Student: How does a binder grip a site where aromatic and aliphatic side chains on beta strands lie among lysines and aspartates? It has to cover greasy surface while accommodating charges of both signs. The target here is a DUF6011 domain-containing protein from Desulfosarcina variabilis, and the design is a helical minibinder of 77 residues.

Target: MLQNPAQFIKAGKAIFTIQNVETGNRFTYKAKKADKDDVWFISVLNGPDNYSNYQYIGCLFGDDFRLTKKSKITRDAPSYKAFAWTWTRLQQNNLPFNVEIHHEGRCGRCGRRLTVPSSIETGYGEECAKIIGG

Starting binder: DEELFRIIEEAENAEAFRRKFRRWLRRNGRRLRRSPELYRRAMRAFFIQHSDEFDIDDDGHEAYEQASDFFARISQE

Predicted starting complex, target first:
């Protein structure tokens, strides 16, 4: 489990899974940061593996999650609701223990595969962990 | 500024917005140039409302870059 999921989601190239361990419901998301702006593009996995077939949901403008006209997922979609609810609870530092957020084996900042135990624990490669941690 | 955001929301498309925005800029261009916050809010609202006119692929990042470039260009007209 990630120590600071909100930071990971905003790290640059995050791939993460939100899971409710009581219901078994889960969705895998990608959050990609814009090159020069405080904006992140959120998409949800709609395919058989963690690297293809993502569907755009919306954007984080700073900490504000919004659907945009390009979004093809509605506010009624379970994947939208899961992310929107989870993000709100993260901003409040109030994520219940039955909702878990996991990385998928790639660095949240640069997207490179994580191979060492310490990096798998943090969700970042060693260089990226230094940049994130300051 | 409610007028700018109304123009963004009510415009049928990005070109219709451009025409109304140009008139708004004649009255308000200095204010927009002096306020990075207003610019950022307006550009974000523009993307929210018109993002589907940019990049035919389902990639929010490319649409954002194209919309951002378009908005920057028309802000200087």
């Amino acid at each position: 489990m990630l120590q600071n999921p909100a930071q990971f989601i905003k790290a640059g190239k995050a791939i993460f899974t939100i899971q409710n361990v009581e219901t078994g419901n889960r969705f895998t998301y990608k959050a990609k940061k814009a090159d020069k702006d405080d904006v992140w593009f959120i998409s949800v996995l709609n395919g058989p593996d963690n690297y293809s077939n993502y569907q755009y949901i919306g954007c984080l403008f700073g900490d504000d999650f919004r659907l945009t006209k390009k979004s093809k997922i509605t506010r009624d979609a379970p994947s939208y609701k899961a992310f929107a609810w989870t993000w709100t609870r993260l901003q409040q530092n109030n994520l219940p223990f039955n909702v878990e957020i996991h990385h998928e084996g790639r660095c949240g900042r640069c997207g490179r595969r994580l191979t060492v135990p310490s990096s798998i624990e943090t969700g970042y490669g060693e260089e990226c962990a230094k940049i994130i941690g300051g | 500024d409610e007028e700018l955001f109304r123009i963004i929301e009510e415009a049928e498309n990005a070109e219709a917005f451009r025409r109304k925005f140009r008139r708004w800029l004649r009255r308000n261009g200095r204010r927009l140039r002096r306020s990075p916050e207003l610019y950022r809010r307006a550009m974000r609202a523009f993307f929210i409302q018109h993002s589907d006119e940019f990049d035919i692929d389902d990639d929010g990042h490319e649409a954002y870059e194209q919309a951002s470039d378009f908005f920057a260009r028309i802000s200087q007209e």

Tutor: The structures and binding outcomes we discuss are computed predictions, not measurements. Each mutant is made from, and compared with, the best design so far, called the template. Mutations are always in the binder.

Student: If Ala45→Tyr, Ser51→Ala and Gln76→Lys were made, would binding suffer?

Tutor: Yes, it is predicted to suffer. Ser51, in helix 3, hydrogen-bonds to the target's Thr68 and the backbone of Lys69 and Lys70. Alanine merely rests against Lys70. Positions 45 and 76 make no lasting contact before or after, so the missing hydroxyl is the likeliest cause, though it isn't isolated.

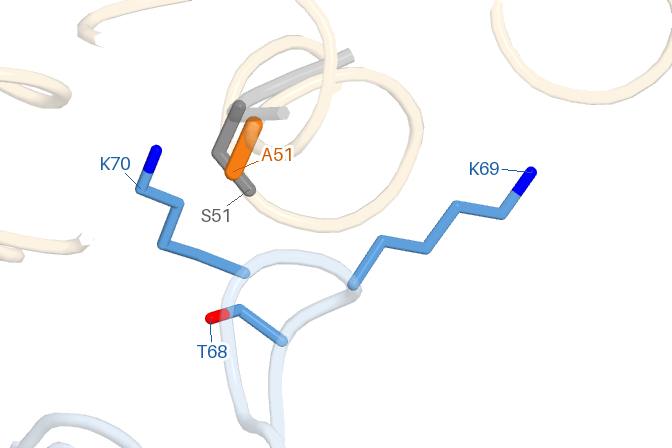
Ser51→Ala, with the old side chain gray, the new one orange, and target Thr68, Lys69 and Lys70 blue. Throughout, dashed lines are the polar contacts of just the one model drawn; a bond that most other predictions lack is treated as absent in the text.

Student: Is binding lost with Phe47→Trp, Asp52→Thr and Tyr64→Leu?

Tutor: Yes, predicted binding declines steeply. In helix 3, Phe47 lies against target Cys59 and Thr68, and Asp52 against target Lys69. Tyr64, in helix 4, covers target Ala34, Asp37, Val39 and Phe41 and hydrogen-bonds to Asp37. The mutant cannot be placed reliably, so I can't apportion blame.

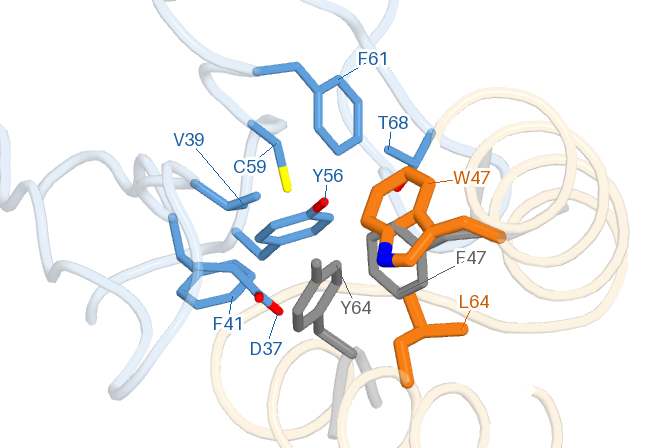
Tyr64→Leu and Phe47→Trp overlaid on the template's pose, near target Asp37, Phe41 and Cys59.

Student: Is binding lower or higher after Asp58→His?

Tutor: Much lower, in the prediction. This loop aspartate only grazes target Tyr56. With histidine, the position hydrogen-bonds to the backbone of target Tyr54 and Tyr56. Those contacts don't explain the drop, but they show that added hydrogen bonds need not mean a better design.

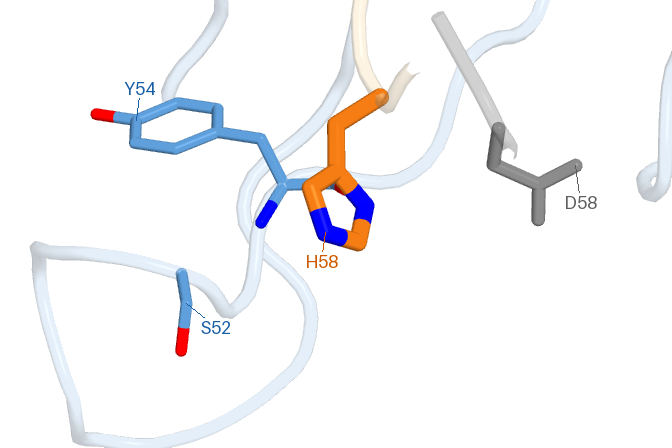
Asp58→His near target Ser52 and Tyr54, with the old binder overlaid on the new pose.

Student: Does Tyr64→Gly hurt binding?

Tutor: Yes, it badly hurts predicted binding, and no trustworthy pose remains. Glycine removes both the ring covering the target's Val39 and Phe41 patch and the hydroxyl that can bond to its Asp37. It may also loosen helix 4. This single mutation shows that the position matters in its own right.

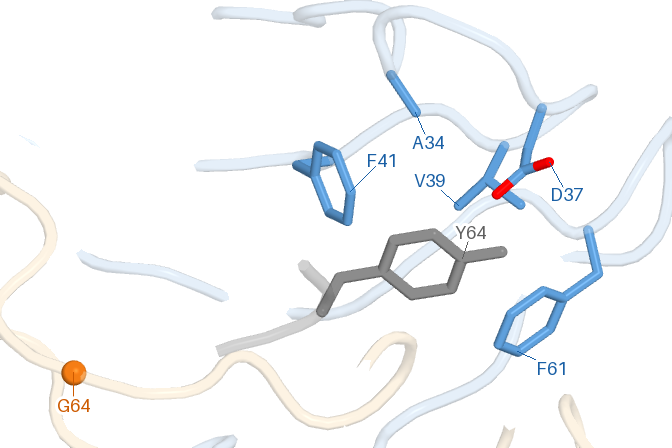
Tyr64→Gly overlaid on the template's pose, near target Ala34, Asp37, Val39 and Phe41.

Student: In what direction, if any, would Arg44→Tyr and Asp52→Met move binding?

Tutor: Downward, as modelled. Arg44, in helix 3, touches target Phe61 and hydrogen-bonds to the backbone of target Asp38. Tyrosine trades that bond for contact with target Val39. Met52 reaches target Lys70 as well as Lys69, while binder Ser51 loses its bond to target Thr68. The extra packing may not repay the lost polar bonds.

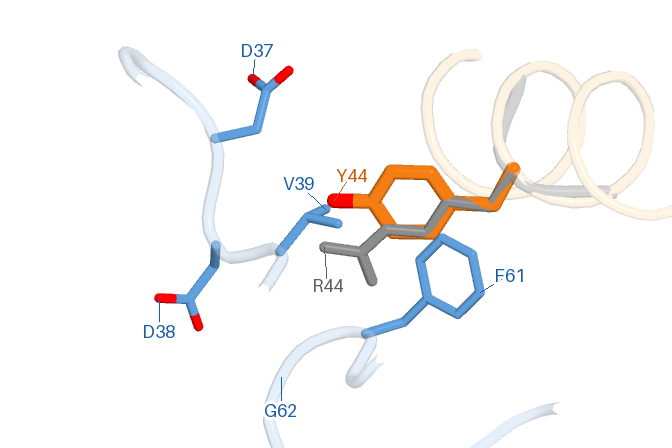
Arg44→Tyr beside target Asp38, Val39 and Phe61.

Student: If Gln49→Asn and Glu65→Ala were made, would binding suffer?

Tutor: No, it is predicted to improve, and this mutant becomes the template. Position 49, in helix 3, only brushes target Lys69 either way. Glu65, in helix 4, sits near target Asp35, whereas alanine has no regular partner. Relief of that charge repulsion is a plausible reason, though the mutations come together. The gain comes despite binder His61 losing its hydrogen bond to target Lys32.

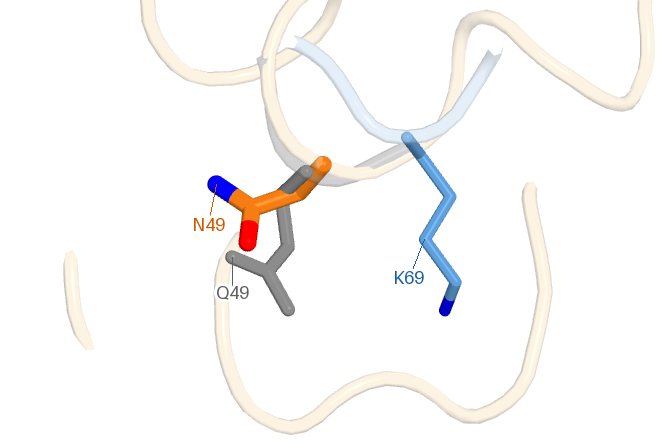
Gln49→Asn beside target Lys69.

Student: Is binding lost with Asp55→Gly?

Tutor: No, a gain is predicted, and Gly55 joins the template. Both residues only skim target Lys70, so the contacts offer no explanation. Perhaps glycine lets this binder loop adopt a more comfortable backbone shape.

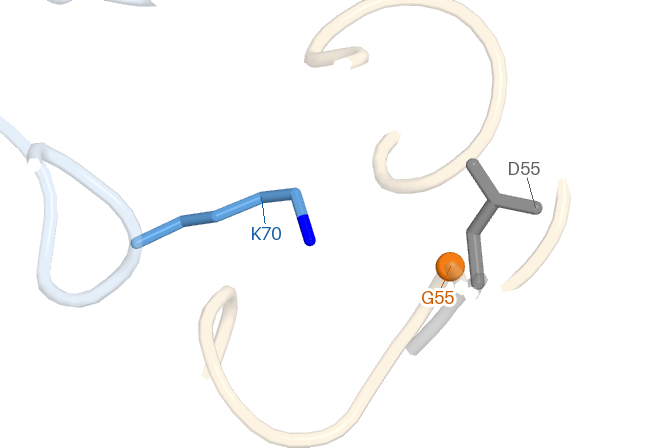
Asp55→Gly beside target Lys70.

Student: Is binding lower or higher after Asp1→Glu, Phe47→Tyr and Gly60→Met?

Tutor: Far lower, as computed. Position 1 stays out of the interface. Phe47 meets target Phe41, Cys59 and Thr68, while tyrosine meets target Phe61 and Thr68. In helix 4, Met60 presses on target Phe41, Tyr56 and Lys70, which glycine hardly reaches. A hydroxyl on a greasy surface or crowding at 60 could each be responsible.

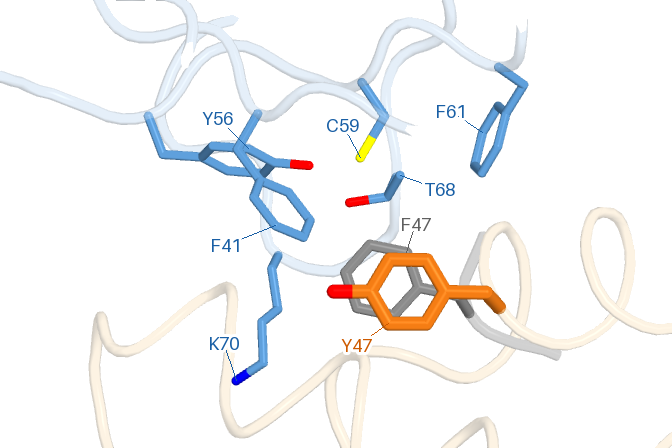
Phe47→Tyr among target Phe41, Cys59, Phe61 and Thr68.

Student: Does Asp52→Ser hurt binding?

Tutor: Yes, it is expected to hurt. Both side chains lie against target Lys69, so contact alone doesn't distinguish them. I infer that a negative charge is useful beside this lysine-rich target loop, even without a salt bridge.

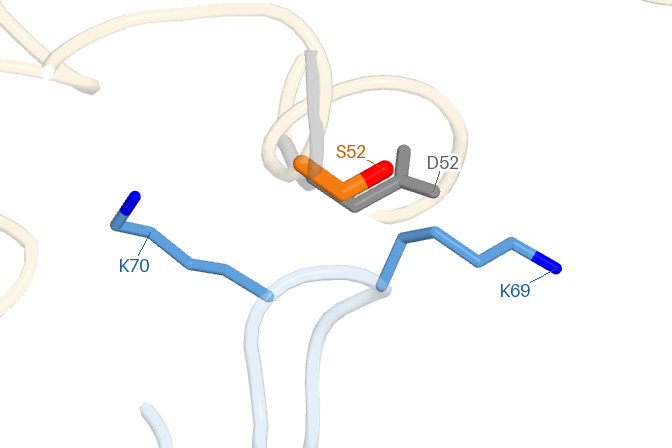
Asp52→Ser beside target Lys69 and Lys70.

Student: Which way, if at all, would Arg44→Asp, Gly60→Ala and His61→Glu move binding?

Tutor: Upward, in the prediction, and all three enter the template. In helix 4, Glu61 keeps histidine's contacts with target Lys32 and Phe41, but exchanges a hydrogen bond to target Asp35 for a salt bridge with Lys32. Ala60 settles against target Tyr56, and position 44 still touches target Phe61. Binder Phe47 shifts from target Phe41 to Phe61, and binder Ile48 gains target Arg66. Charge pairing and a snug methyl group both make sense, but neither can take sole credit.

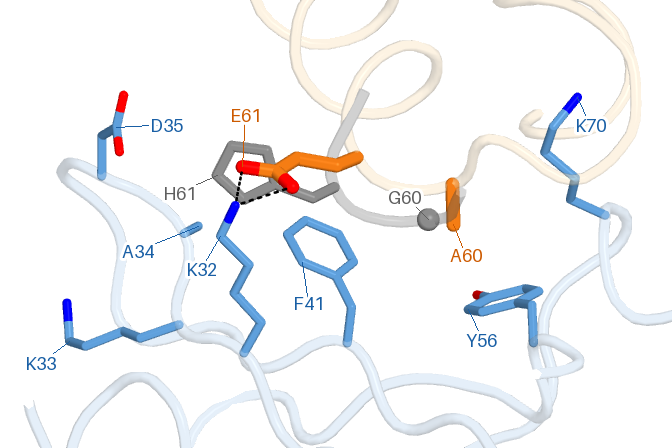
His61→Glu and Gly60→Ala near target Lys32, Asp35, Phe41 and Tyr56.

Student: If Asp44→His, Ile56→Glu and Glu61→Gln were made, would binding suffer?

Tutor: Yes, modelled binding would suffer. Gln61 offers target Lys32 a neutral hydrogen bond in place of the salt bridge. His44 adds a bond to target Asp37 and contact with Val39. In the binder loop, Glu56 and Gly55 gain backbone hydrogen bonds to target Lys70, while Asp57 loses its own. The lost charge pair may outweigh the additions.

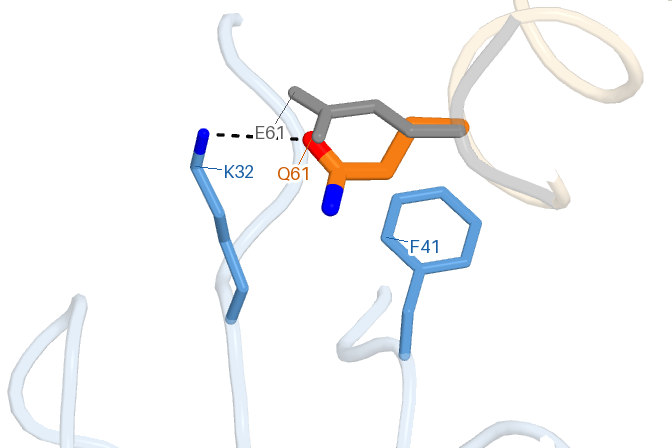
Glu61→Gln beside target Lys32 and Phe41.

Student: Is binding lost with Asp44→His and Glu61→His?

Tutor: Yes, it is predicted to decline. His61 bonds to target Asp35 again and gives up the salt bridge to Lys32, while His44 adds contact with target Val39. That fits a preference for glutamate at 61, but this mutant and the previous one share His44, which could also be at fault.

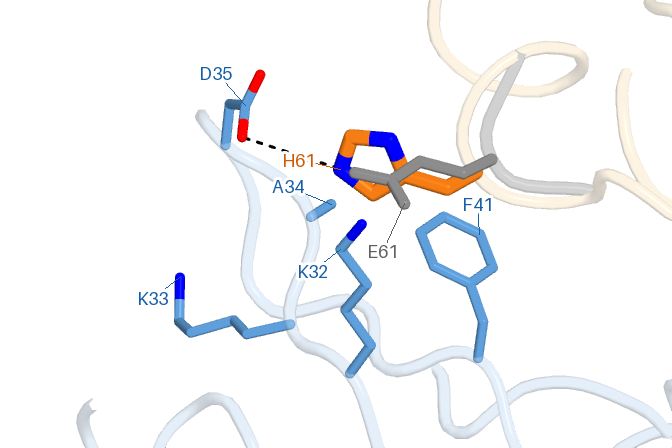
Glu61→His near target Lys32, Asp35 and Phe41.

Student: Is binding lower or higher after Ile48→Thr and Ala60→Val?

Tutor: Lower, as modelled. Ile48, in helix 3, leans on target Phe61 and Arg66. The smaller, more polar threonine loses both and keeps only the backbone bond to target Lys69. Val60 touches target Phe41 in addition to Tyr56. Lost packing at 48 is a reasonable explanation, though bulk at 60 may contribute.

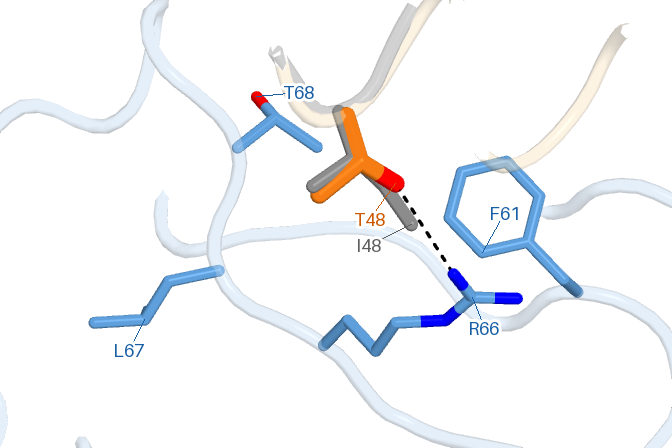
Ile48→Thr near target Phe61 and Arg66.

Student: Do Phe47→Tyr, Phe54→Leu and Glu61→Lys hurt binding?

Tutor: Yes, the predicted damage is severe, with no dependable pose. In the template, Phe47 sits on target Cys59, Phe61 and Thr68, and loop residue Phe54 bonds through its backbone to target Lys70. Lys61 would put a positive charge where glutamate pairs with target Lys32. Repulsion is plausible, but the other mutations are suspects too.

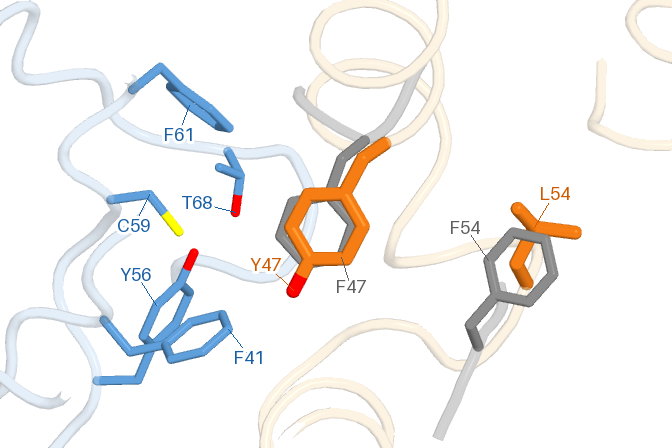
Phe47→Tyr and Phe54→Leu overlaid on the template's pose, near target Cys59, Phe61 and Thr68.

Student: In what direction, if any, would Ile48→Met, Ile56→Val and Tyr64→His move binding?

Tutor: Sharply downward, by prediction, and the mutant's placement is uncertain. Ile56 scarcely reaches target Lys70, but Ile48 and Tyr64 both cover nonpolar target surface. Methionine is more flexible than isoleucine, and histidine smaller and more polar than tyrosine, so either could fit less well.

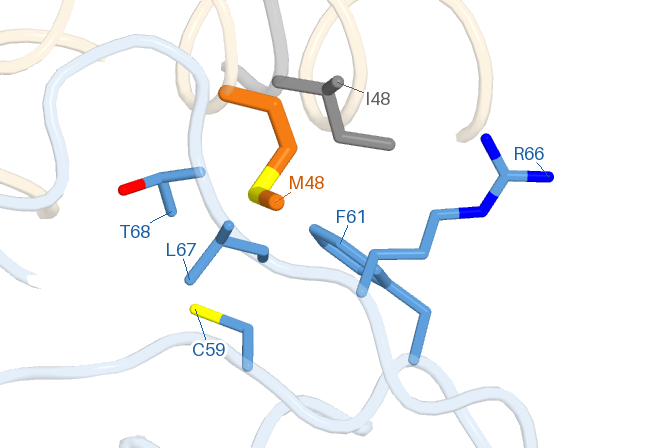
Ile48→Met near target Cys59, Phe61 and Arg66.

Student: If Asp52→Glu, Asp57→Ala and Tyr64→Glu were made, would binding suffer?

Tutor: Yes, it is expected to suffer greatly, and no credible complex emerges. Asp52 lies against target Lys69, and glutamate preserves its charge. Asp57 bonds through its backbone to target Lys70, and alanine removes a charge there. Glu64 would replace an aromatic ring with an acid beside target Asp37, which looks especially unfavorable, though that is inference.

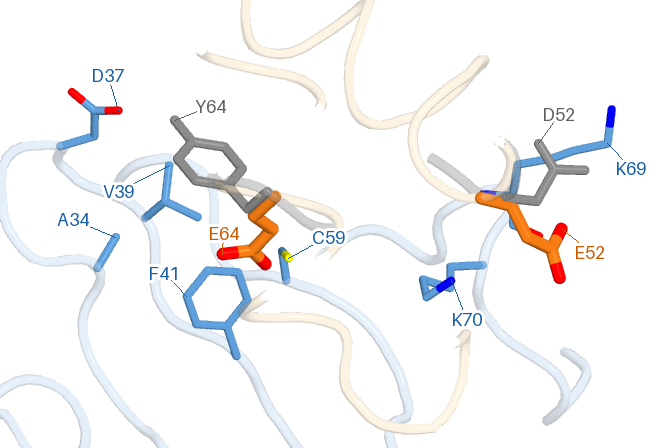
Tyr64→Glu and Asp52→Glu overlaid on the template's pose, near target Asp37, Phe41 and Lys69.

Student: Is binding lost with Ala60→Val and Glu61→Ile?

Tutor: Yes, computed binding falls heavily, without a reliable pose. Isoleucine cannot replace the salt bridge to target Lys32, and valine adds bulk by target Tyr56. Neighboring beta-branched residues may also strain helix 4. The earlier Val60 mutant, which retains Glu61, fares less badly, hinting that position 61 contributes.

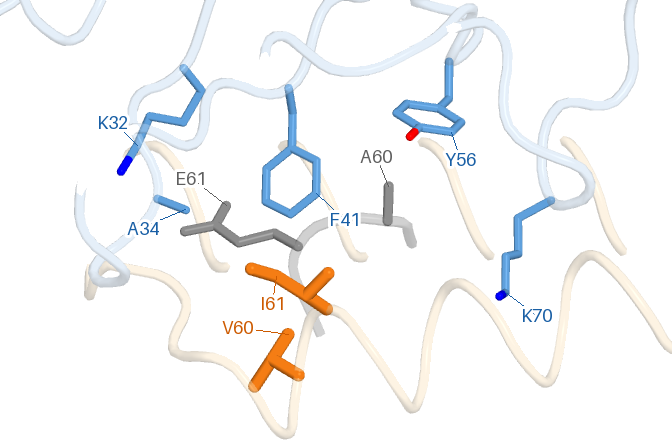
Glu61→Ile and Ala60→Val near target Lys32, Phe41 and Tyr56.

Student: Is binding lower or higher after Phe47→Asp and Tyr64→Phe?

Tutor: Predicted binding is far lower, and the pose is unresolved. Asp47 would put a charge where a ring covers target Cys59 and Phe61. Phe64 keeps its ring but has no hydroxyl for target Asp37. With both changed, we can't tell what that hydroxyl alone is worth.

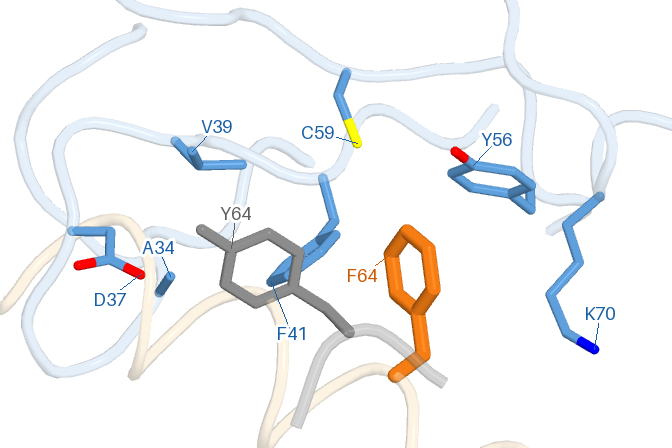
Tyr64→Phe overlaid on the template's pose, near target Asp37, Val39 and Phe41.

Student: Do Asp44→Leu and Tyr64→Val hurt binding?

Tutor: Yes, they greatly hurt modelled binding, and the binder shifts. Of tyrosine's target partners, Val64 retains only Phe41, and position 44 moves from target Phe61 to Asp37. Binder Phe47 loses target Cys59, Phe61 and Thr68, while binder Glu2 and Phe5 meet target Arg66. This suggests that Tyr64 helps hold the orientation, although Leu44 may share the blame.

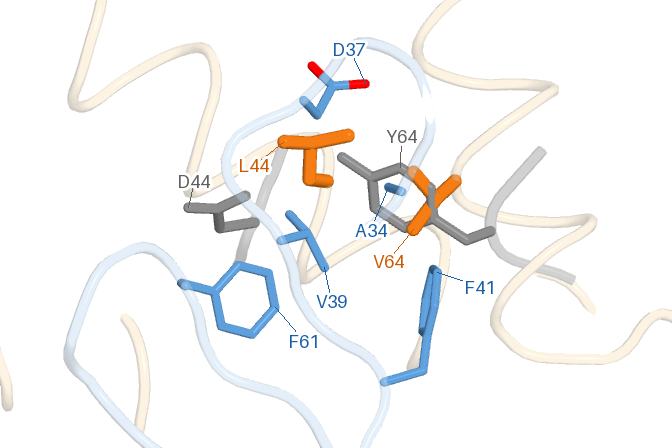
Tyr64→Val and Asp44→Leu near target Asp37, Val39, Phe41 and Phe61.

Student: Which design comes out best overall?

Tutor: The template carrying Arg44→Asp, Gln49→Asn, Asp55→Gly, Gly60→Ala, His61→Glu and Glu65→Ala. It is predicted to bind far better than the start, and its interface is modelled with confidence.

Final binder: DEELFRIIEEAENAEAFRRKFRRWLRRNGRRLRRSPELYRRAMDAFFINHSDEFGIDDDAEEAYAQASDFFARISQE

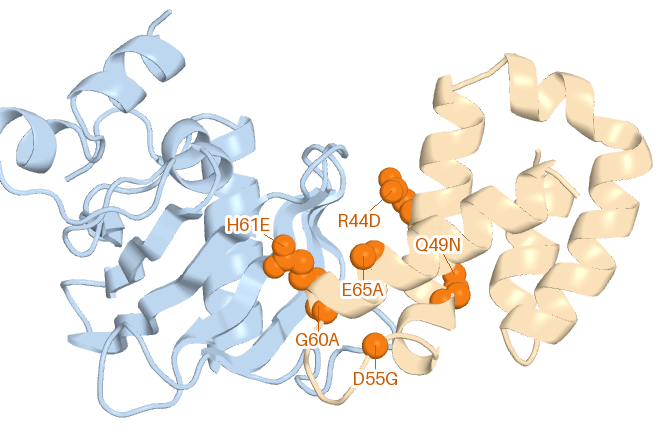
The final complex, with the target pale blue, the binder pale orange, and side chains that differ from the start as orange spheres.

Student: So what does this target want from a binder?

Tutor: The predictions favor a nonpolar center: binder Phe47 on target Cys59, Phe61 and Thr68, binder Ile48 on target Phe61 and Arg66, and binder Tyr64 across target Ala34, Val39 and Phe41, bonding to Asp37. Of these, only Tyr64 is tested alone.

Around that center, they favor a serine hydroxyl at binder position 51 and an aspartate at 52 for the target's lysine-rich loop, with Gly55 and Asp58 in the binder's own loop. On evidence from combined mutations, they also favor binder Asp44, a small alanine at 60, a glutamate at 61 facing target Lys32, and a neutral residue at 65 near target Asp35.

They disfavor shrinking or adding polarity to the central side chains, extra bulk at 60, and like charges facing each other. They also caution against chasing contacts, since several mutants gain new ones and are still predicted to bind worse.